Editing an antibody Fv against a DksA/TraR-type zinc finger protein

The surface this antibody covers on its target, a zinc finger DksA/TraR C4-type domain-containing protein, is part helix and part loop. It runs from a helix rich in arginine and lysine, across a loop that mixes hydrophobic, polar and acidic side chains, to a short helix near the C-terminus.

Target sequence: MEKLSNQQLAAIRKRLLQLEKNLSQQMEINRDAASIVALDQTSVGRVSRMGAIQQQSIALSTRRKTCLRLKRVQDALRALADNGYGFCEQCNELIAFERLLARPEANLCISCQNHADTKT

Starting design: VH: EVQLVESGGGLVQPKGSLKLSCAASGFTFSNSFMNWVRQAPGKGLEWVARIKTKKIDYATYYADSVKDRFTISRDDSQSMLYLQMNNLKTEDTAMYYCVRDIKFNPKTGKPKEFQYWGQGTLVTVSA VL: DIQMTQSTSSLSASLGDRVTISCRASQDIENRLNWYQQKPDGTVKVLIYYASNLLSGVPSRFSGSGSGTDYSLTISNLEQEDIATYFCQQKQGGRWTFGGGTKLEIK

Modelled complex:
Amino acid sequence: MEKLSNQQLAAIRKRLLQLEKNLSQQMEINRDAASIVALDQTSVGRVSRMGAIQQQSIALSTRRKTCLRLKRVQDALRALADNGYGFCEQCNELIAFERLLARPEANLCISCQNHADTKT
Amino acid sequence: EVQLVESGGGLVQPKGSLKLSCAASGFTFSNSFMNWVRQAPGKGLEWVARIKTKKIDYATYYADSVKDRFTISRDDSQSMLYLQMNNLKTEDTAMYYCVRDIKFNPKTGKPKEFQYWGQGTLVTVSA
Amino acid sequence: DIQMTQSTSSLSASLGDRVTISCRASQDIENRLNWYQQKPDGTVKVLIYYASNLLSGVPSRFSGSGSGTDYSLTISNLEQEDIATYFCQQKQGGRWTFGGGTKLEIK
């Protein structure tokens, strides 16, 4: 069948809701880690200051990636509610169910995603 | 040769209704996502609505500015795209374009069909 | 929703010049950005998809670059036919968002 079954959609919805919860919690934890860098600036020495700057850079990069993934999860949940979930936004074909199981927030099939990631 | 021909524009009073049509030919209409895009005089482009294919239960998407007032629909047997516009406002005054989206190849992920724009039909909403 | 900002609404340049038009997204759009050309007669064409890929038939003097939230369209060796308004556009969740446009004039 060229459509996801109701059973498949229910499984995907459950995974998306779990991901949304987990990613939201990661955003809260990451916010706290960024605040900790400010407190560590009471430490002495250049090496301690450089370590704090590096730690903050890692936390900000992680926060950006988590934020992006959370938005994709929220978009996927919206697509489920609008009966538009599971189709590639570029080629209009059904995304393989195994890809959706691994990456339920995916909005491109593997071919379109690979091309979008390739820089020319 | 791909053709998209819009019709149904005209002068209408605020709170009035109007239905736009777009006749498509030269491609397999039923396989394409279709859009309405508008351009107010002297302004930029604004996407209005999108309708997907039968495979996706004709899923529809609307800009917030027209949601609940406009309805996009299609008739694949006649290769027609429609826009029903209700409760029209002066800010709906624009040239309305029928647009076929880029179609990507599912095996390569590269473009298979180019985007195509009709010539537009003018809608004027004036008291 | 994602907002697309083209901070420059109008540019004047001379034939042969190199011109760069900027576009900023309100969030990371992962290179899912198109560039459009609208000629003075109203004709619209897509020039570039996925930020940097030229569509077939588009002159090689057009190029796209950028990532994340910041993108650019560059026109090298400006020609008379390049008089147009240029729009960036992104697509997310079935919705399109256009930038405000940059009108290019030749002085």
């Amino acid at each position: 069948m060229e459509k996801l079954s109701n059973q498949q959609l229910a499984a995907i919805r459950k995974r998306l809701l779990q991901l949304e919860k987990n990613l939201s919690q990661q955003m809260e934890i990451n916010r706290d880690a960024a605040s900790i860098v400010a407190l560590d600036q009471t430490s002495v020495g250049r090496v301690s200051r450089m370590g704090a700057i590096q730690q903050q850079s890692i936390a900000l990069s992680t926060r950006r990636k988590t934020c992006l993934r959370l938005k994709r999860v929220q978009d996927a949940l919206r697509a489920l509610a609008d009966n538009g979930y599971g189709f590639c936004e570029q080629c209009n074909e059904l995304i393989a169910f195994e890809r959706l199981l691994a990456r339920p927030e995916a909005n491109l099939c593997i071919s379109c995603q690979n091309h979008a990631d390739t820089k020319t | 040769e791909v053709q998209l021909v819009e019709s149904g524009g005209g002068l209408v009073q605020p709170k009035g209704s109007l239905k736009l049509s777009c006749a498509a030919s030269g491609f397999t209409f039923s396989n394409s996502f279709m859009n309405w895009v508008r351009q107010a005089p002297g302004k930029g482009l604004e996407w209005v609505a999108r309708i997907k294919t039968k495979k996706i239960d004709y899923a529809t998407y609307y800009a917030d500015s027209v949601k609940d007032r406009f309805t996009i629909s299609r008739d694949d047997s006649q290769s027609m795209l429609y826009l029903q516009m209700n409760n029209l406002k002066t800010e709906d005054t624009a040239m309305y374009y029928c647009v076929r989206d880029i179609k990507f190849n599912p095996k390569t992920g590269k473009p298979k069909e180019f985007q195509y724009w009709g010539q537009g039909t003018l809608v004027t909403v004036s008291a | 929703d994602i907002q697309m900002t083209q901070s420059t609404s109008s540019l004047s340049a001379s034939l042969g010049d190199r011109v760069t038009i900027s576009c900023r997204a309100s969030q990371d759009i992962e290179n899912r950005l198109n560039w459009y050309q609208q000629k003075p007669d109203g004709t619209v064409k897509v020039l570039i998809y996925y930020a940097s890929n030229l569509l077939s038939g588009v002159p090689s003097r057009f190029s796209g670059s950028g990532s994340g939230t910041d993108y650019s369209l560059t026109i090298s060796n400006l020609e008379q036919e390049d008089i147009a308004t240029y729009f960036c556009q992104q697509k997310q969740g079935g919705r399109w968002t256009f930038g405000g446009g940059t009108k290019l004039e030749i002085k």

All structures and binding outcomes here are computed, and none has been checked by experiment. Numbering is sequential along each chain and follows no antibody scheme. Binder residues are marked heavy or light, and unmarked residues belong to the target. Each trial edits the best design so far, called the reference, and is compared with it.

In the starting model, the heavy chain covers the target loop around F87 to E93 and reaches H115 with CDR-H3. Light CDR-L1 lies along the basic helix at R64, K71 and R72, while light CDR-L2 and CDR-L3 meet the loop at Q90 and E89.

Trial 1. Heavy K55->Y is predicted to bind far worse. In the reference, this CDR-H2 lysine rests against F87 and forms a salt bridge with E93, using both its hydrocarbon stem and its charged tip. Tyrosine offers a ring for packing but no positive charge, so losing the salt bridge is a likely cause. The variant has no reliable pose in which to check this.

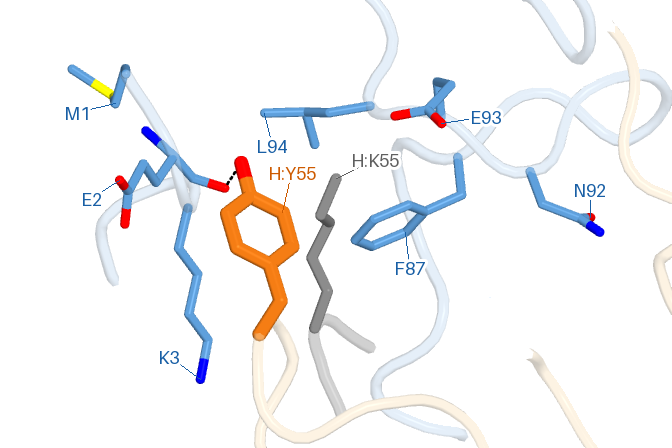
Heavy K55->Y near target F87, E93 and L94, with the old side chain in gray, the new one in orange and target residues in blue. Throughout, dashed lines are the polar contacts of just the one model drawn; the text follows the consensus of the predictions, so the two can differ.

Trial 2. With heavy I56->Y, predicted affinity falls. The isoleucine, also in CDR-H2, makes a hydrophobic contact with F87. Where the tyrosine settles is uncertain, but its longer, flat side chain may fit poorly in a space that suits a compact, branched one.

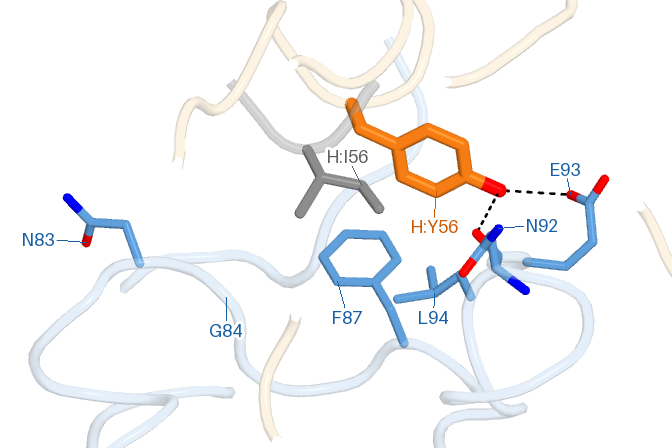
Heavy I56->Y beside target G84, F87 and L94.

Trial 3. Light Y49->Q/light G94->F makes the modelled interaction weaker. The framework tyrosine lies against H115 and hydrogen-bonds to it, while the CDR-L3 glycine only grazes E89. Glutamine gives up aromatic surface, and phenylalanine adds bulk where there was no side chain. Either could hurt, and the variant cannot be placed well enough to tell.

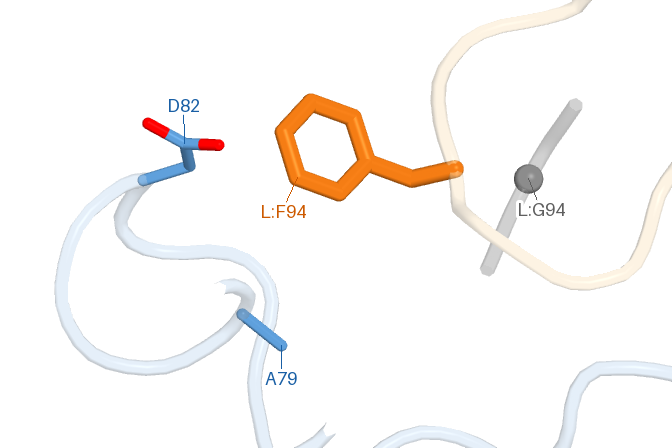
Light G94->F with target A79 and D82.

Trial 4. Light Y50->M leaves predicted affinity about unchanged. The CDR-L2 tyrosine sits against Q90, H115 and A116, whereas methionine just brushes Q90. Meanwhile, the backbone hydrogen bonds of heavy P106 and heavy K107 move from S111 to H115, and heavy P106 leaves E93. This rearrangement may offset the lost packing. The reference keeps its tyrosine.

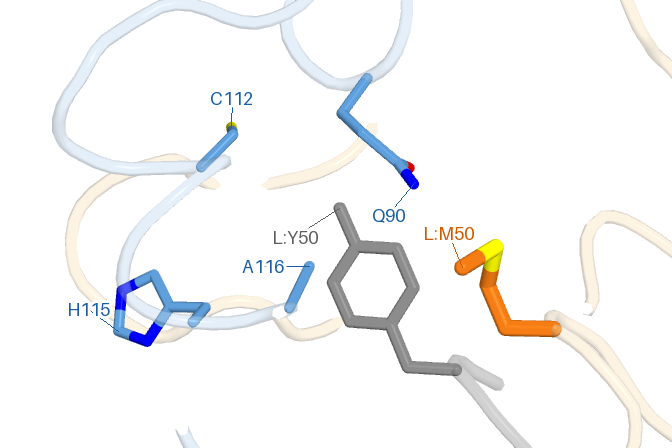
Light Y50->M near target Q90, H115 and A116.

Trial 5. The predicted effect of heavy F33->I/heavy K52->L/light D28->H is negative. In the reference, heavy F33 in CDR-H1 touches N92, heavy K52 in CDR-H2 has no lasting partner on the target, and light D28 in CDR-L1 forms a salt bridge with R64. The edits remove a ring and charged side chains at once, and they yield no dependable pose. This trial alone cannot say which is responsible.

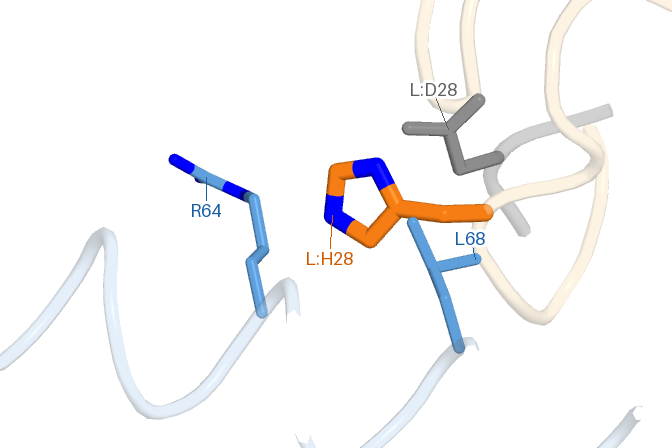
Light D28->H beside target R64 and L68.

Trial 6. Light G93->D is predicted to bind more weakly. This CDR-L3 glycine hydrogen-bonds through its backbone to E89. Aspartate would bring a negative charge close to that glutamate and restrict the shapes the backbone can take. Both are plausible costs, although the new contacts are unresolved.

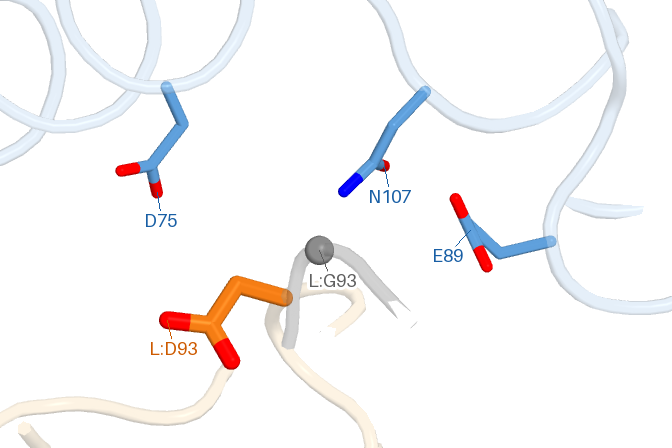
Light G93->D with target D75, E89 and N107.

Trial 7. After light D28->R, predicted affinity falls sharply. The aspartate pairs with R64, and arginine would turn that attraction into repulsion beside an already basic helix. No trustworthy pose emerges, but charge reversal is the simplest explanation. It does not follow that only an acid can serve here.

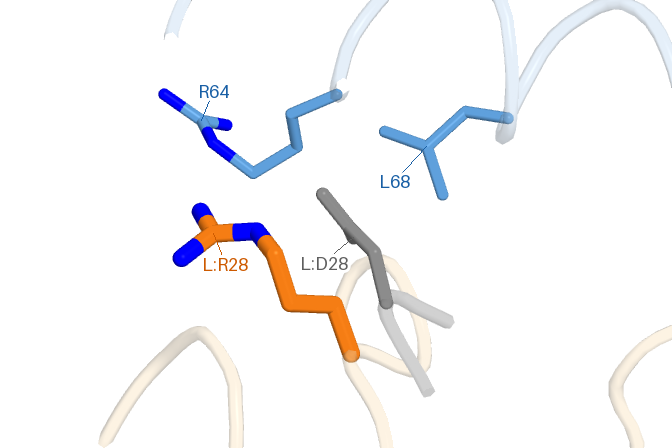
Light D28->R near target R64 and L68.

Trial 8. The modelled interaction gets much weaker with heavy F104->D/light Y49->W. Heavy F104, in CDR-H3, shares a backbone hydrogen bond with Q90 and lies against Q90 and C91. Light Y49 engages H115. Burying an aspartate's charge could be costly, and tryptophan may not reproduce the tyrosine's fit or hydrogen bond. With both changed and the pose uncertain, the effects cannot be separated.

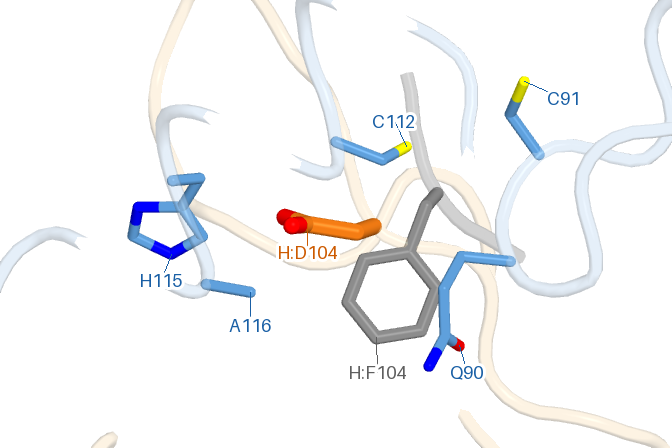
Heavy F104->D, laid onto the reference pose, with target Q90, C91 and H115.

Trial 9. Heavy K52->L on its own is predicted to bind better. The lysine has no steady contact, but leucine settles against F87, a natural partner for a hydrophobic side chain. Its neighbours adjust: heavy F33 also reaches F87, heavy K55 shifts its packing from F87 to L94, and heavy Y61 hydrogen-bonds to the backbone of G84. Heavy F104 loses touch with C91, and heavy P106 with E93. Better burial of F87 probably outweighs those losses. The result also suggests that the drop in trial 5 comes from the accompanying edits or from the combination. This design becomes the reference.

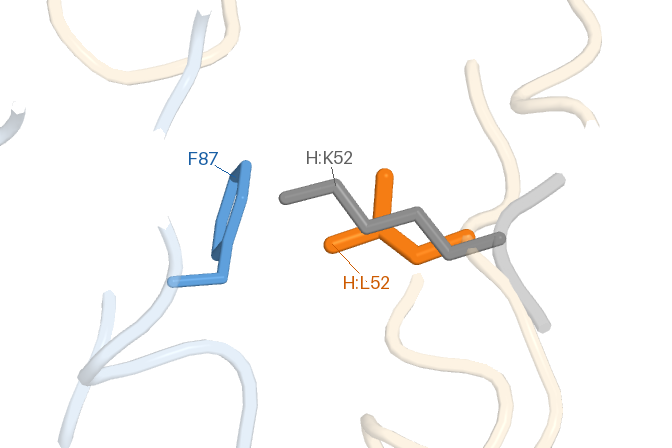
Heavy K52->L beside target F87.

Trial 10. Predicted affinity rises with light Q27->W/light L55->E. In CDR-L1, the glutamine leans on K71, while the larger tryptophan reaches C67 a helical turn away. Light position 55, in CDR-L2, makes no consistent target contact before or after. Elsewhere, light R32 gains a salt bridge with E89 and light Y50 meets K119, while hydrogen bonds from heavy Y61 to G84 and from light G94 to E89 disappear. The tryptophan's broad surface is the more visible explanation, but an indirect contribution from the glutamate remains possible. Both edits are carried forward.

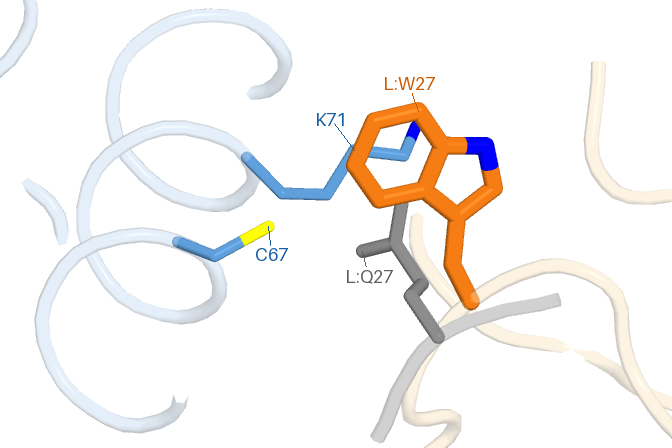
Light Q27->W with target C67 and K71.

Trial 11. Heavy L52->I/heavy I56->P/light G94->D is predicted to bind far more weakly. In the reference, heavy L52 and heavy I56 both contact F87, the latter also covers G84, and light G94 skims E89. Isoleucine branches closer to the backbone than leucine, proline may reshape CDR-H2, and aspartate may repel E89. Any of these could contribute, and the model offers no settled arrangement to distinguish them.

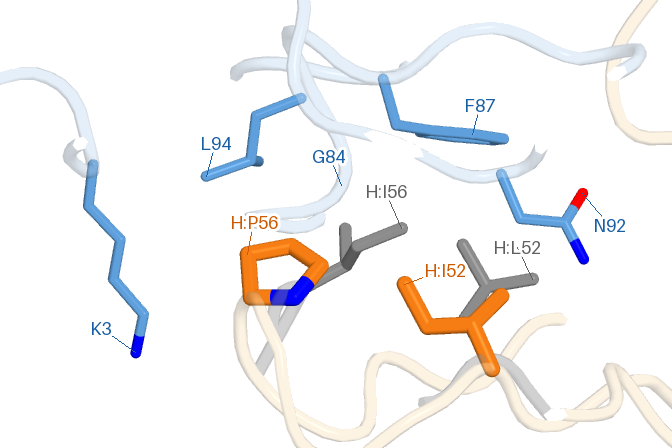
Heavy L52->I/heavy I56->P, laid onto the reference pose, near target G84, F87 and L94.

Trial 12. With heavy F33->V/heavy K103->R/light D28->H, the modelled interaction gets stronger. Valine keeps the phenylalanine's contact with F87 but gives up N92. Arginine in CDR-H3 lies along C91 and N92, as the lysine does. Histidine trades the salt bridge with R64 for packing against it and stays in touch with L68, so a negative charge is evidently dispensable here. Beyond the edited sites, the backbone of heavy N31 hydrogen-bonds to N92, heavy I56 reaches L94, and light D1 forms a salt bridge with R78, while light Y50 leaves K119. The gain may come from this wider adjustment, and no single edit can be credited. All three enter the reference.

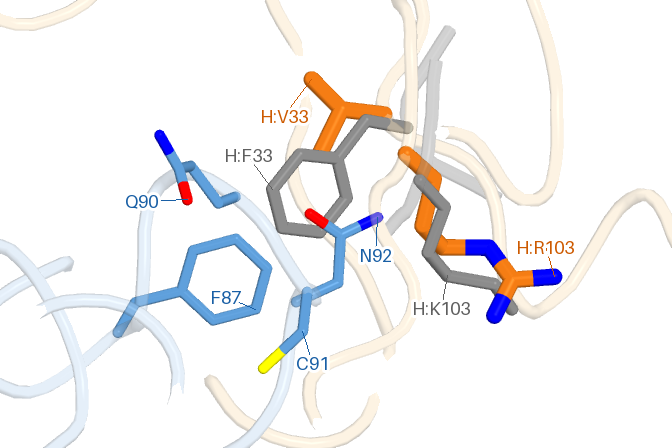
Heavy F33->V/heavy K103->R with target F87, C91 and N92.

Trial 13. Heavy F104->L/light R95->I has a strongly negative predicted effect. The phenylalanine holds Q90 through packing and a backbone hydrogen bond. Light R95, in CDR-L3, rests against R78 despite their like charges. Removing that repulsion might seem helpful, but the arginine may supply useful packing or support its own loop. Leucine may also fit poorly against Q90. Without a credible pose for the variant, the cause stays open.

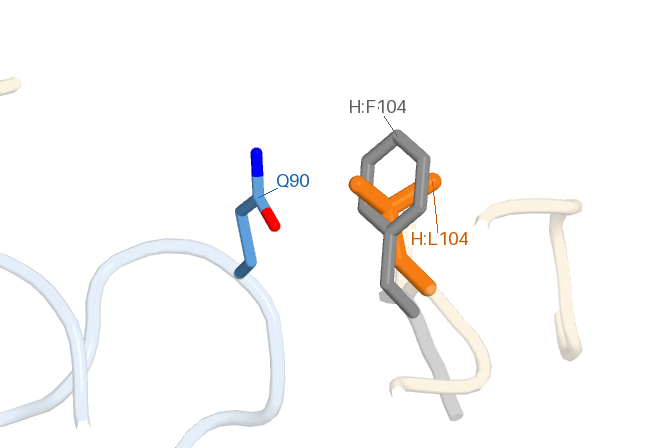
Heavy F104->L, laid onto the reference pose, beside target Q90.

Trial 14. Heavy F104->N is predicted to bind about as well as the reference. Asparagine preserves the packing and the backbone hydrogen bond with Q90 and adds a side-chain hydrogen bond, while light Y50 loses its own to the same residue. The exchange may roughly cancel. An aromatic ring thus appears unnecessary here, and its loss alone is unlikely to explain trials 8 and 13. The edit is not kept.

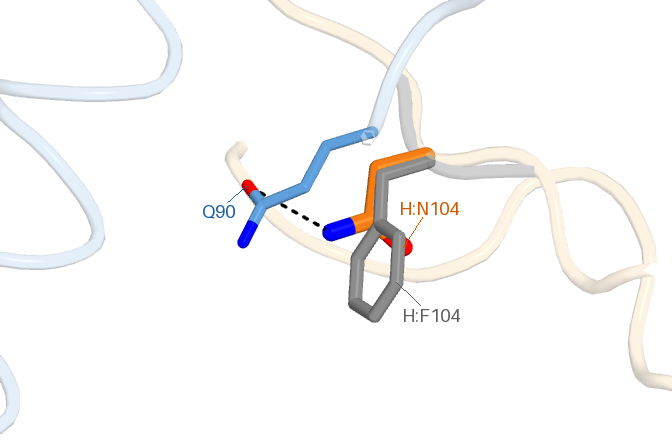
Heavy F104->N beside target Q90.

The best design overall comes from trial 12 and is predicted to bind far more tightly than the start, with a confidently modelled interface. It carries heavy F33->V/heavy K52->L/heavy K103->R and light Q27->W/light D28->H/light L55->E.

Final design: VH: EVQLVESGGGLVQPKGSLKLSCAASGFTFSNSVMNWVRQAPGKGLEWVARILTKKIDYATYYADSVKDRFTISRDDSQSMLYLQMNNLKTEDTAMYYCVRDIRFNPKTGKPKEFQYWGQGTLVTVSA VL: DIQMTQSTSSLSASLGDRVTISCRASWHIENRLNWYQQKPDGTVKVLIYYASNLESGVPSRFSGSGSGTDYSLTISNLEQEDIATYFCQQKQGGRWTFGGGTKLEIK

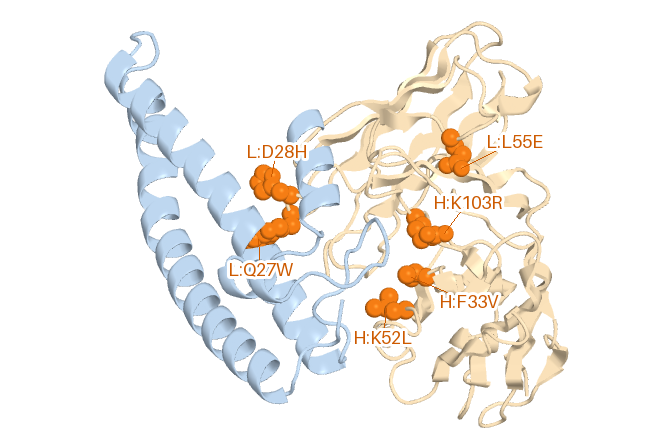
The whole final complex, with the target in pale blue, the binder in pale orange and side chains that differ from the start as orange spheres.

On the target loop, the predictions favor aliphatic side chains around F87, supplied by heavy V33, heavy L52 and heavy I56. Of the retained edits, only the leucine shows its benefit in isolation. They also favor complementary charges around this patch, with heavy K55 facing E93, light R32 facing E89 and heavy D57 facing K3, although only the first is probed by an edit. At Q90, heavy position 104 provides a backbone hydrogen bond and close packing with either phenylalanine or asparagine, and light position 50 tolerates methionine in the starting design.

Along the basic helix, the favored design places the rings of light W27 against C67 and K71 and of light H28 against R64 and L68. Acidic light E30 and light D1 pair with R72 and R78, respectively.

The predictions argue against tyrosine at heavy positions 55 and 56, arginine opposite R64, and aspartate at light position 93 next to E89. Proline at heavy position 56 and replacements of light Y49, light G94 or light R95 also call for caution, though the evidence against them comes only from combined edits.